The site on this actinomycete enzyme, [ribosomal protein bS18]-alanine N-acetyltransferase, poses a mixed chemical problem: aromatic and aliphatic side chains lie among glutamates, arginines and exposed backbone groups. A binder has to cover the greasy parts without leaving the polar ones short of partners. Every structure and outcome here is a prediction, with no laboratory measurement behind it.

Target sequence: MTVRLEPLRDEDLPRCAELEKALFPGEDPWSVRAFQFELENGNHYVGAHVEPDGLVGYAGIAMLGSPGHYEGEIHTIGVDPGHQGKGIGKALLRDLLDHADKAHAPVFLEVRTDNVPAIRLYETHGFEQIGLRRRYYQPSGADAYTMARPGRTSE

Starting minibinder, 63 residues: MDVLEAARRVARRYRAVGVELVNADDDDDQYTFRFEFDDGEVRYVNFRRADDDHYYYRFPARL

Computed backbone of the complex, before any changes:
């Protein structure tokens, strides 16, 4: 199976919202409106495509601050449940980190405290747990860990 | 700028019809607002201070 990563487009957003409903049933999944917010803010969004299924994953990162002093903030990584376990989430994560590394930016994220597979994936990509955000997710009231990856300046 | 003013500006930009503070973490200077839209959709938006005059805003992460 060959995965293509491409910039996320407005025509992709209804499919992203469908995947959100599959991934986060009853947990206020992101709507088309939320994805539109992200694109209009100029955040870096990519989609993962496979033949013949089409879009099966998406991810996004915001670059906050100013030139020379950017920080990356990962906002979402989602993969179609039927296509999980095939390295798509890892490919999406690497695309976001490559984007941040062009600016030598440290990267931050929040992740549910009970999402052990995701936490382990982030740890293998240089993230460390640095904090706990109680009741981060609304309306559910679920907690999140904050994780950070230091900026990468040179080899 | 106070965070309610920042939230109301974002709400106007995105044509929300209601905005209500629902969570505040004073230690981390983070705030969550509930935005309502005219079609009944609800979105939660997190705000954190960037500087004296600006806030960053985002939807809570989905990872």
């Amino acid at each position: 199976m060959t995965v293509r990563l491409e910039p996320l487009r407005d025509e992709d957003l209804p499919r992203c919202a469908e995947l959100e409903k599959a991934l986060f049933p009853g947990e206020d999944p992101w709507s088309v409106r939320a994805f539109q917010f992200e694109l209009e803010n100029g955040n870096h969004y990519v989609g993962a495509h496979v033949e013949p299924d089409g879009l099966v994953g998406y991810a996004g990162i915001a670059m906050l601050g100013s030139p020379g002093h950017y920080e990356g903030e990962i906002h979402t990584i989602g993969v179609d449940p039927g296509h999980q376990g095939k390295g798509i989430g890892k490919a999406l994560l690497r695309d976001l980190l490559d984007h941040a590394d062009k600016a030598h930016a440290p990267v931050f994220l929040e992740v549910r405290t009970d999402n052990v597979p995701a936490i382990r994936l982030y740890e293998t990509h240089g993230f460390e747990q640095i904090g706990l955000r109680r009741r981060y997710y609304q309306p559910s009231g679920a907690d999140a860990y904050t994780m950070a990856r230091p900026g990468r300046t040179s080899e | 700028m106070d965070v309610l003013e920042a939230a109301r500006r974002v709400a106007r930009r995105y044509r929300a019809v209601g905005v209500e503070l629902v969570n505040a973490d004073d230690d981390d200077d983070q705030y969550t607002f509930r935005f309502e839209f005219d079609d009944g959709e609800v979105r939660y938006v997190n705000f954190r201070r960037a500087d004296d005059d600006h806030y960053y805003y985002r939807f809570p992460a989905r990872l």

The binder meets the target mainly through its sheet and its C-terminal tail, residues 60 to 63. Each mutant is made from the running best and compared with it, and substitutions carry forward only when the mutant outperforms it. Target residues are labelled as such; all others are the binder's.

## Mutant 1: R48W, L63T

R48W with L63T underperforms the starting design in silico. Originally, R48 on strand 3 forms a salt bridge with target E73, and L63 nestles among target I74, I77, L109, V111 and Y122. The mutant cannot be placed reliably, but losing a charge pair and putting a small polar residue in a hydrophobic pocket are both plausible costs.

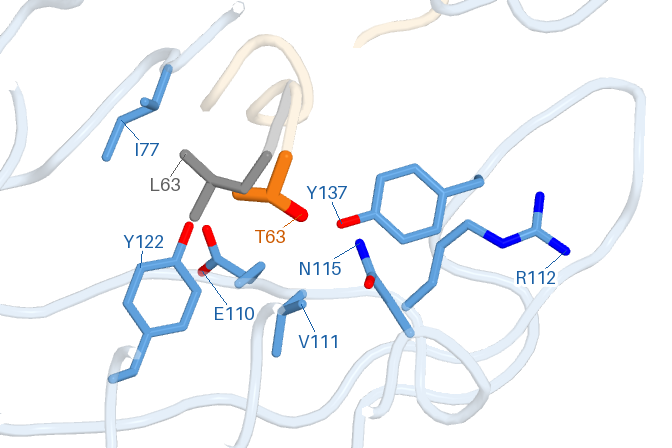
L63T, with the old side chain gray, the new one orange, and target residues including I77, V111 and Y122 blue. These views use one predicted model apiece and draw its polar contacts as dashes; a bond that most other predictions lack is treated as absent in the text.

## Mutant 2: V10I, V42Y, A61I

Combining V10I, V42Y and A61I also underperforms in silico. V10 in helix 1 and V42 on strand 3 have little to do with the target, whereas A61 lies against target E110 and Y136. A branched isoleucine may crowd the tail, though there is no trustworthy model of the complex to confirm it.

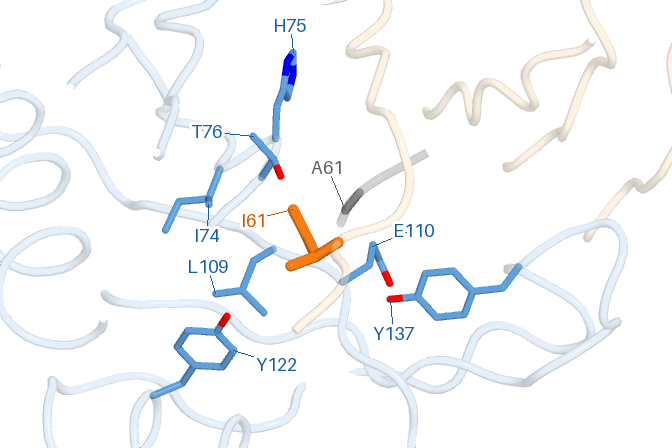
A61I with target H75, T76, E110 and Y137.

## Mutant 3: F59P, R62Q

With F59P and R62Q, the binder outperforms the start in silico and becomes the running best. At the end of strand 4, F59 rests on target W30, A34 and F37; proline touches target W30 and E38 instead. Q62 keeps arginine's contacts, including packing against target F24 and W30 and hydrogen bonds to the backbone of target E27 and D28, so positive charge seems unnecessary there. Elsewhere, D25 and D29 gain salt bridges to target R133, and D26 to target R134. Neither substitution can take sole credit.

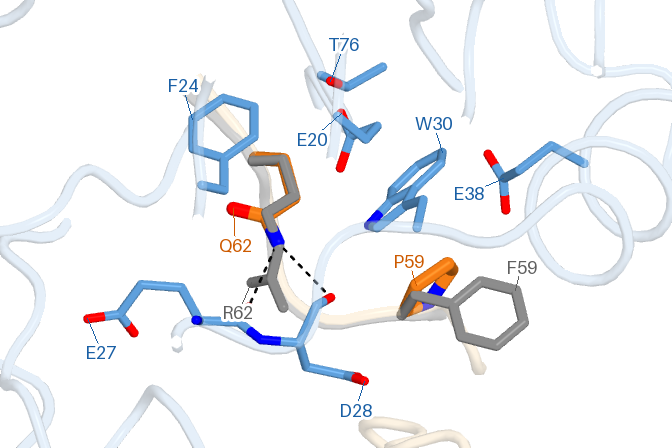
R62Q and F59P with target F24, E27, D28, W30 and E38.

## Mutant 4: Y56F, P60W, Q62L

The Y56F, P60W and Q62L mutant underperforms by a wide margin in silico, and its placement is uncertain. Y56F removes the hydroxyl that can bond to the backbone of target G65, and Q62L removes the amide serving the backbone of target E27 and D28. P60W adds considerable bulk beside target Y136. Any of these could contribute.

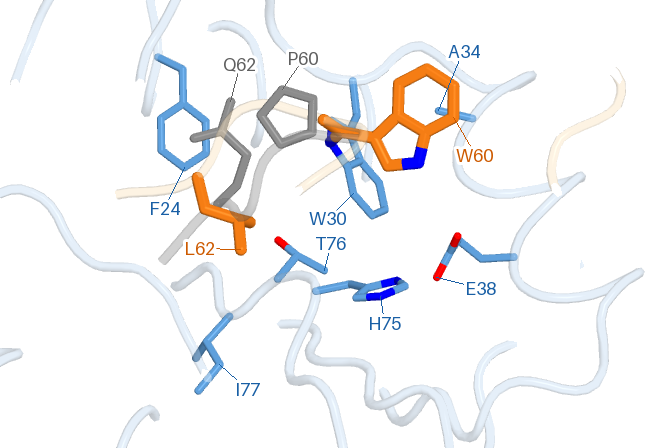
Q62L and P60W with target F24, W30, H75 and T76.

## Mutant 5: N23H, D28R

N23H plus D28R outperforms the running best in silico, and both are kept. On strand 1, N23 hydrogen-bonds to the backbone of target R135. Histidine bonds to the backbone of target R134 and also lies against target R135 and Q138, so its ring may add useful surface. Loop position 28 has no stable contact just before or after the change, and D26 loses its salt bridge to target R134.

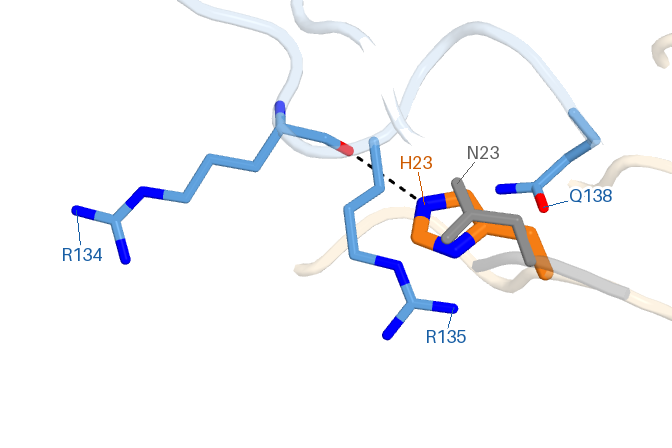
N23H with target R134, R135 and Q138.

## Mutant 6: R13K

R13K performs about level with the running best in silico and is not adopted. Either side chain at this helix position only grazes target N41, so a swap that preserves charge probably has little to disturb.

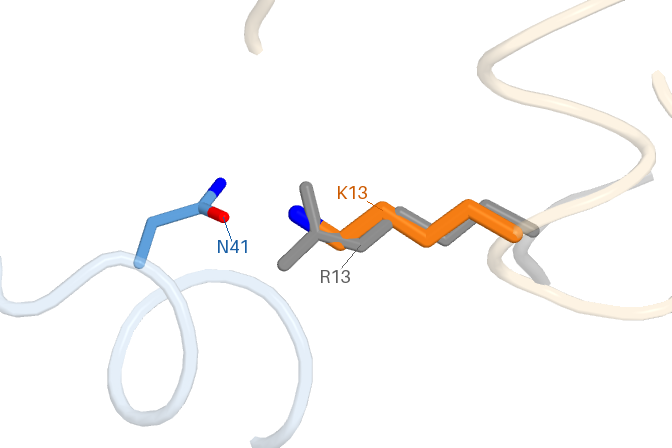
R13K with target N41.

## Mutant 7: R43I

On its own, R43I outperforms in silico and carries forward. The strand 3 arginine pairs with target D28 and bonds to the backbone of target P29; isoleucine instead sits against target R33 and A34. Compact nonpolar contact with this helix appears to be worth more than the salt bridge, perhaps because it costs less desolvation. Meanwhile, Q62 gains a hydrogen bond to target E20, and L63 loses one to target N115.

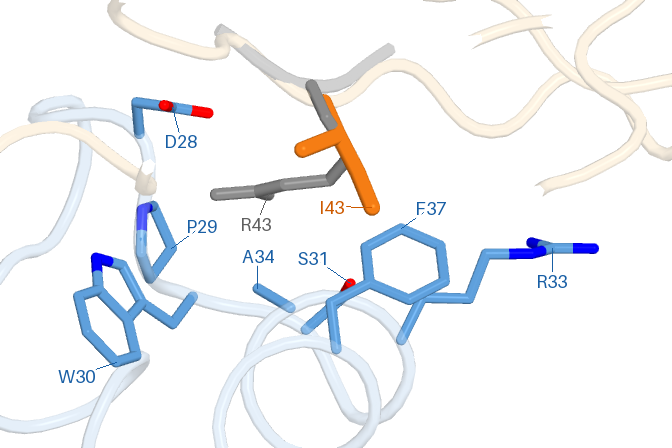
R43I with target D28, P29, R33 and A34.

## Mutant 8: R48N, Q62M

Pairing R48N with Q62M underperforms heavily in silico. The short, neutral N48 gives up the salt bridges to target E71 and E73. M62 still covers target F24 and W30 but loses hydrogen bonds to target E20 and the backbone of target D28 and I77. Lost polar pairing at either position could explain the drop.

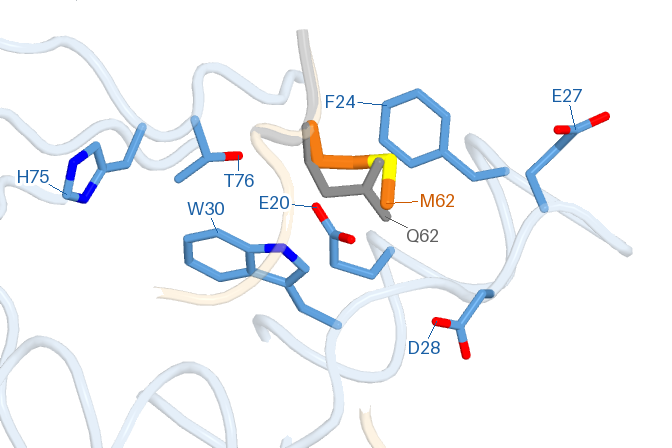
Q62M with target E20, F24, D28 and W30.

## Mutant 9: E41D, N46F

E41D and N46F, both on strand 3, together underperform in silico. D41 retains the hydrogen bond to target S31 and the salt bridge to target R33, but no longer packs along that arginine. F46 trades a hydrogen bond to target Y136 for packing against target R133 and Y136. The two effects cannot be separated here.

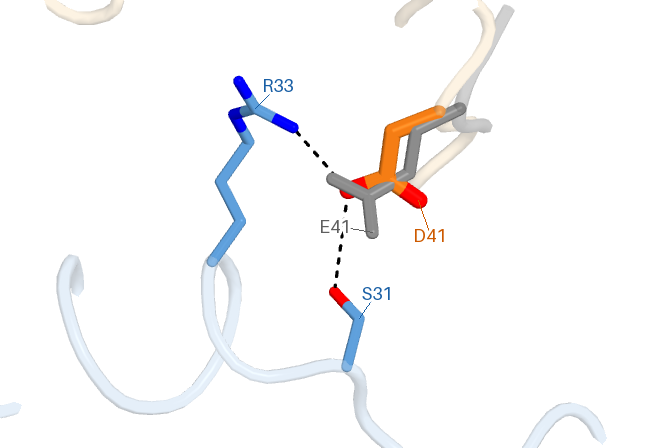
E41D with target S31 and R33.

## Mutant 10: Y14W, P60L, A61P

Y14W, P60L and A61P yield a design that outperforms in silico and takes over as the running best. In helix 1, W14 stays on target F37 but lacks tyrosine's hydrogen bond to target N41. L60 keeps the backbone bond to target W30 and extends its packing from target Y136 to target Y137 and Q138. P61 meets target H75 and Y136, giving up alanine's backbone hydrogen bonds. Broader packing may outweigh the polar losses.

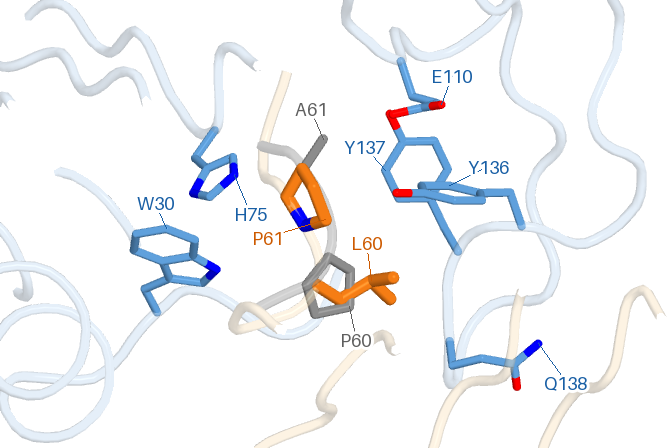
P60L and A61P with target W30, H75, Y136, Y137 and Q138.

## Mutant 11: W14Y, N46F

The reversion W14Y, made with N46F, underperforms sharply in silico. Y14 recovers its hydrogen bond to target N41, and F46 settles against target Y136. The tail, however, loses the backbone bond from Q62 to target H75 and the contact of L63 with target V111, which may matter more.

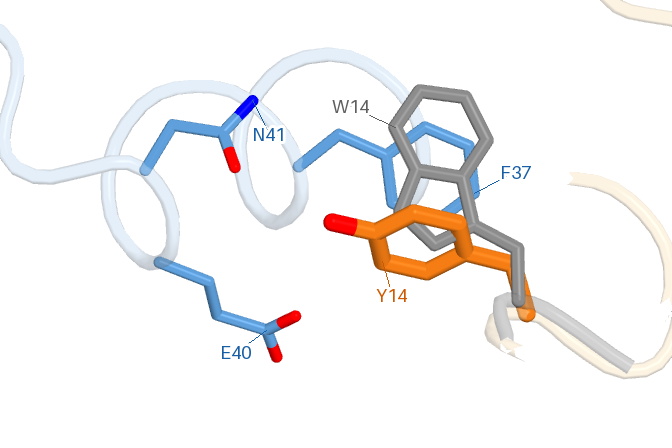
W14Y with target F37, E40 and N41.

## Mutant 12: Y44R, R58T

Carrying Y44R and R58T, the binder greatly underperforms in silico. On strand 3, Y44 lies across target D28, Q138 and P139, whereas arginine offers only a salt bridge to target D28. On strand 4, T58 replaces salt bridges to target E73 and E110 with hydrogen bonds to target E38 and H75. H23 also loses its hold on target R134 and R135, so the damage may be spread out.

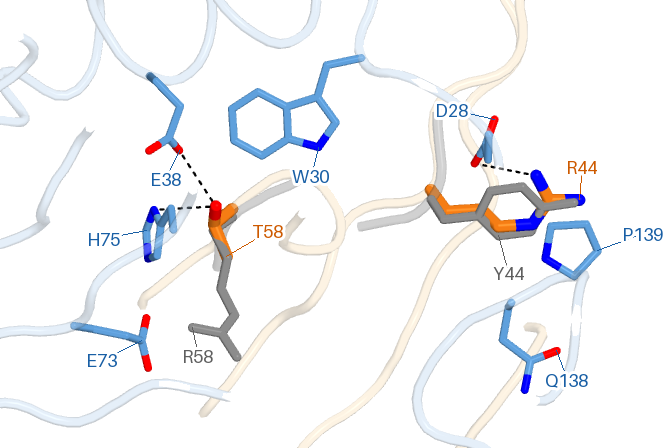
R58T and Y44R with target D28, E38, E73, H75, Q138 and P139.

## Mutant 13: Y44R, R58H

Y44R with R58H underperforms in silico too, though less severely. This time R44 keeps the packing against target Q138 and P139 alongside its new salt bridge, which may soften the loss. Of arginine's contacts at position 58, histidine preserves only the packing against target H75.

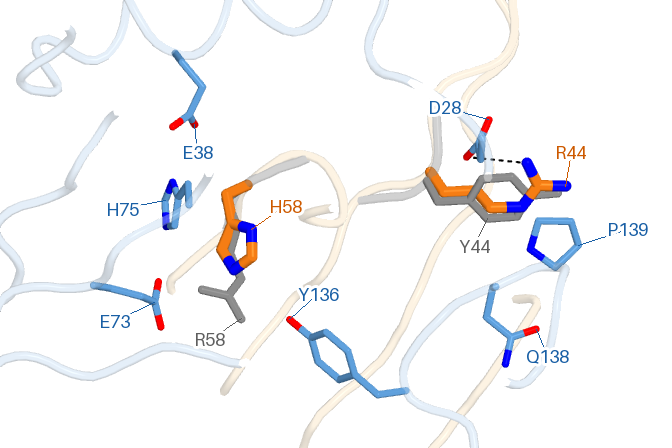
R58H and Y44R with target D28, H75, Q138 and P139.

## Mutant 14: N46F

N46F alone underperforms in silico. The ring reaches target Y136, which asparagine only brushes, but Q62 loses its packing against target W30 and backbone bond to target H75, and L63 leaves target I74. In this background, the added bulk seems to disturb the tail. Mutant 11 falls further and differs only by W14Y, which suggests that tryptophan is preferred at 14.

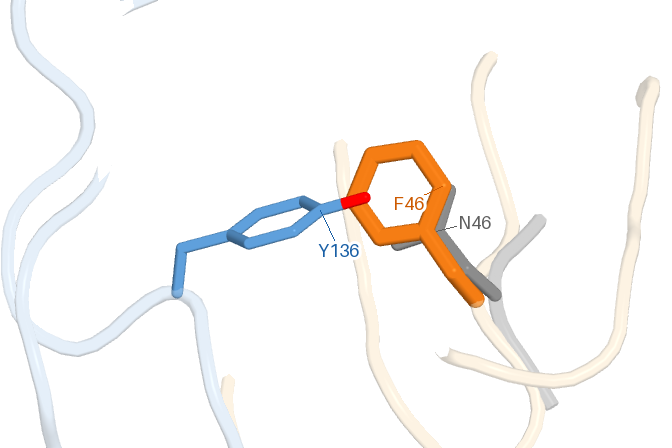
N46F with target Y136.

## Mutant 15: R58S, Q62I, L63I

The set R58S, Q62I and L63I underperforms in silico. S58 drops the salt bridges to target E73 and E110, and I62 makes none of glutamine's hydrogen bonds. I63 touches target I77 and Y122 but loses leucine's contact with target I74, L109 and V111. Consecutive beta-branched residues may fit this part of the site poorly.

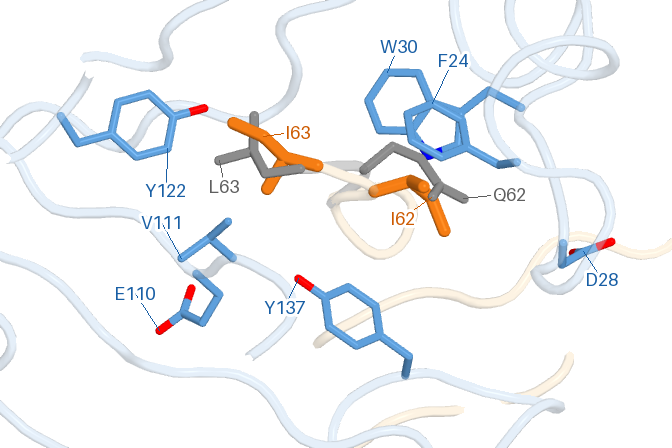
L63I and Q62I with target F24, D28, V111 and Y122.

## Mutant 16: D39Q, P61D

Introducing D39Q and P61D makes the design underperform in silico. Neutral Q39 forfeits the loop's salt bridge to target R33. D61 moves from target H75 and Y136 to target W30, while R58 loses its pairing with target E73. A carboxylate may be costly in these aromatic and acidic surroundings.

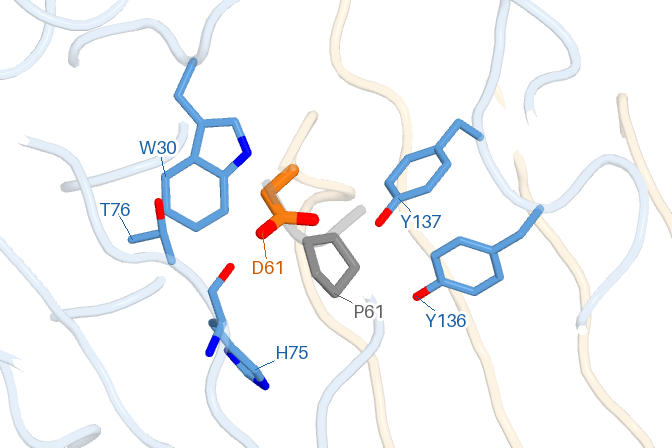
P61D with target W30, H75 and Y136.

## Mutant 17: I43Y, Y56S

I43Y together with Y56S underperforms by a large margin in silico. Y43 adds a hydrogen bond to target S31 but loses contact with target F37, and nearby E41 stops packing against target R33. On strand 4, S56 still touches target L64 but no longer bonds to the backbone of target G65. One side chain may be too large and the other too short.

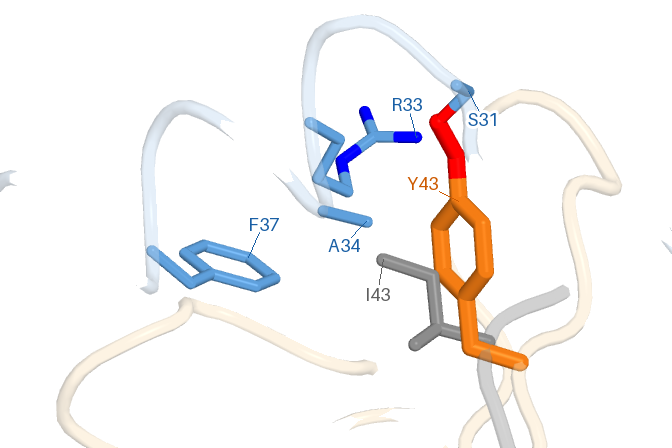
I43Y with target S31, R33, A34 and F37.

## Mutant 18: Q30T, N46F, R58S

Q30T, N46F and R58S jointly outperform in silico, and all are kept. T30 on strand 2 remains marginal to the interface, F46 leans on target Y136, and S58 surrenders the salt bridges to target E73 and E110. R28 gains a hydrogen bond to the backbone of target L132. These contacts do not readily explain the gain. Since N46F alone underperforms, context matters; possibly the smaller serine leaves room for the ring near target Y136.

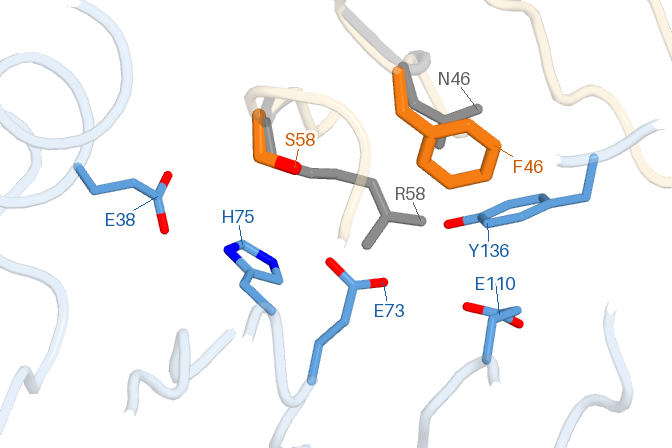
R58S and N46F with target E73, H75, E110 and Y136.

## Mutant 19: F37K, D39F

F37K with D39F strongly underperforms in silico and gives no dependable bound arrangement. In the running best, the binder's F37 on strand 2 packs against target R33 and F37, and D39 pairs with target R33. Putting lysine beside that arginine while removing an acidic partner probably turns attraction into repulsion.

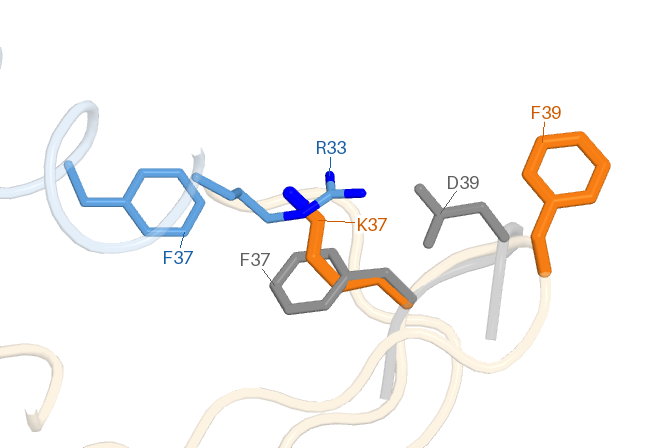
F37K and D39F, laid onto the earlier design's pose, with target R33 and F37.

## The overall best

Mutant 18 is the overall best and far outperforms the start in silico, with a confidently predicted interface. It carries Y14W, N23H, D28R, Q30T, R43I, N46F, R58S, F59P, P60L, A61P and R62Q.

Final sequence: MDVLEAARRVARRWRAVGVELVHADDDRDTYTFRFEFDDGEVIYVFFRRADDDHYYYSPLPQL

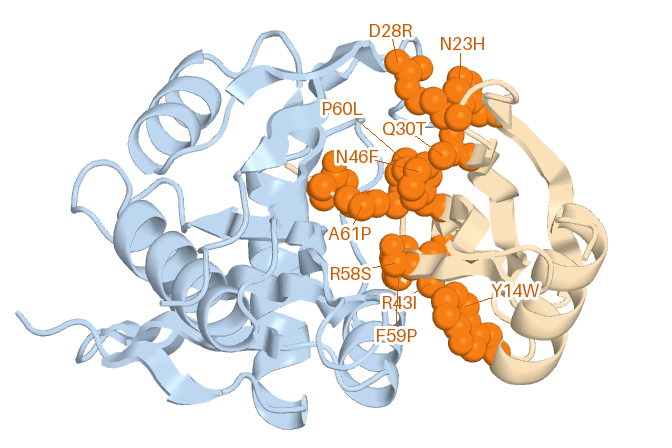
The final complex, with the target pale blue, the binder pale orange, and side chains that differ from the start as orange spheres.

## What this target wants

Most substitutions come in groups, so preferences at single positions are largely inferred. The predictions favor a closely fitted tail after P59: L60 against target Y136 to Q138, P61 against target H75, a hydrogen-bond donor such as Q62 for the backbone of target E27 and D28, and L63 in the pocket around target I77 and V111.

At the helix bearing target R33 and F37, they favor aromatics at binder positions 14 and 37, a compact aliphatic residue at 43, and acids at 39 and 41. H23 and Y44 cover the loop around target Q138, R48 pairs with target E71 and E73, and Y56 reaches target L64 and G65. F46 is favored only in company with T30 and S58.

The changes to avoid, by these predictions, are nonpolar residues at 62, beta-branched ones at 63, isoleucine or aspartate at 61, and removal of the charges at 39 and 48 or the rings at 37, 44 and 56. Salt bridges need judging one at a time, since the favored design does without those at 43 and 58.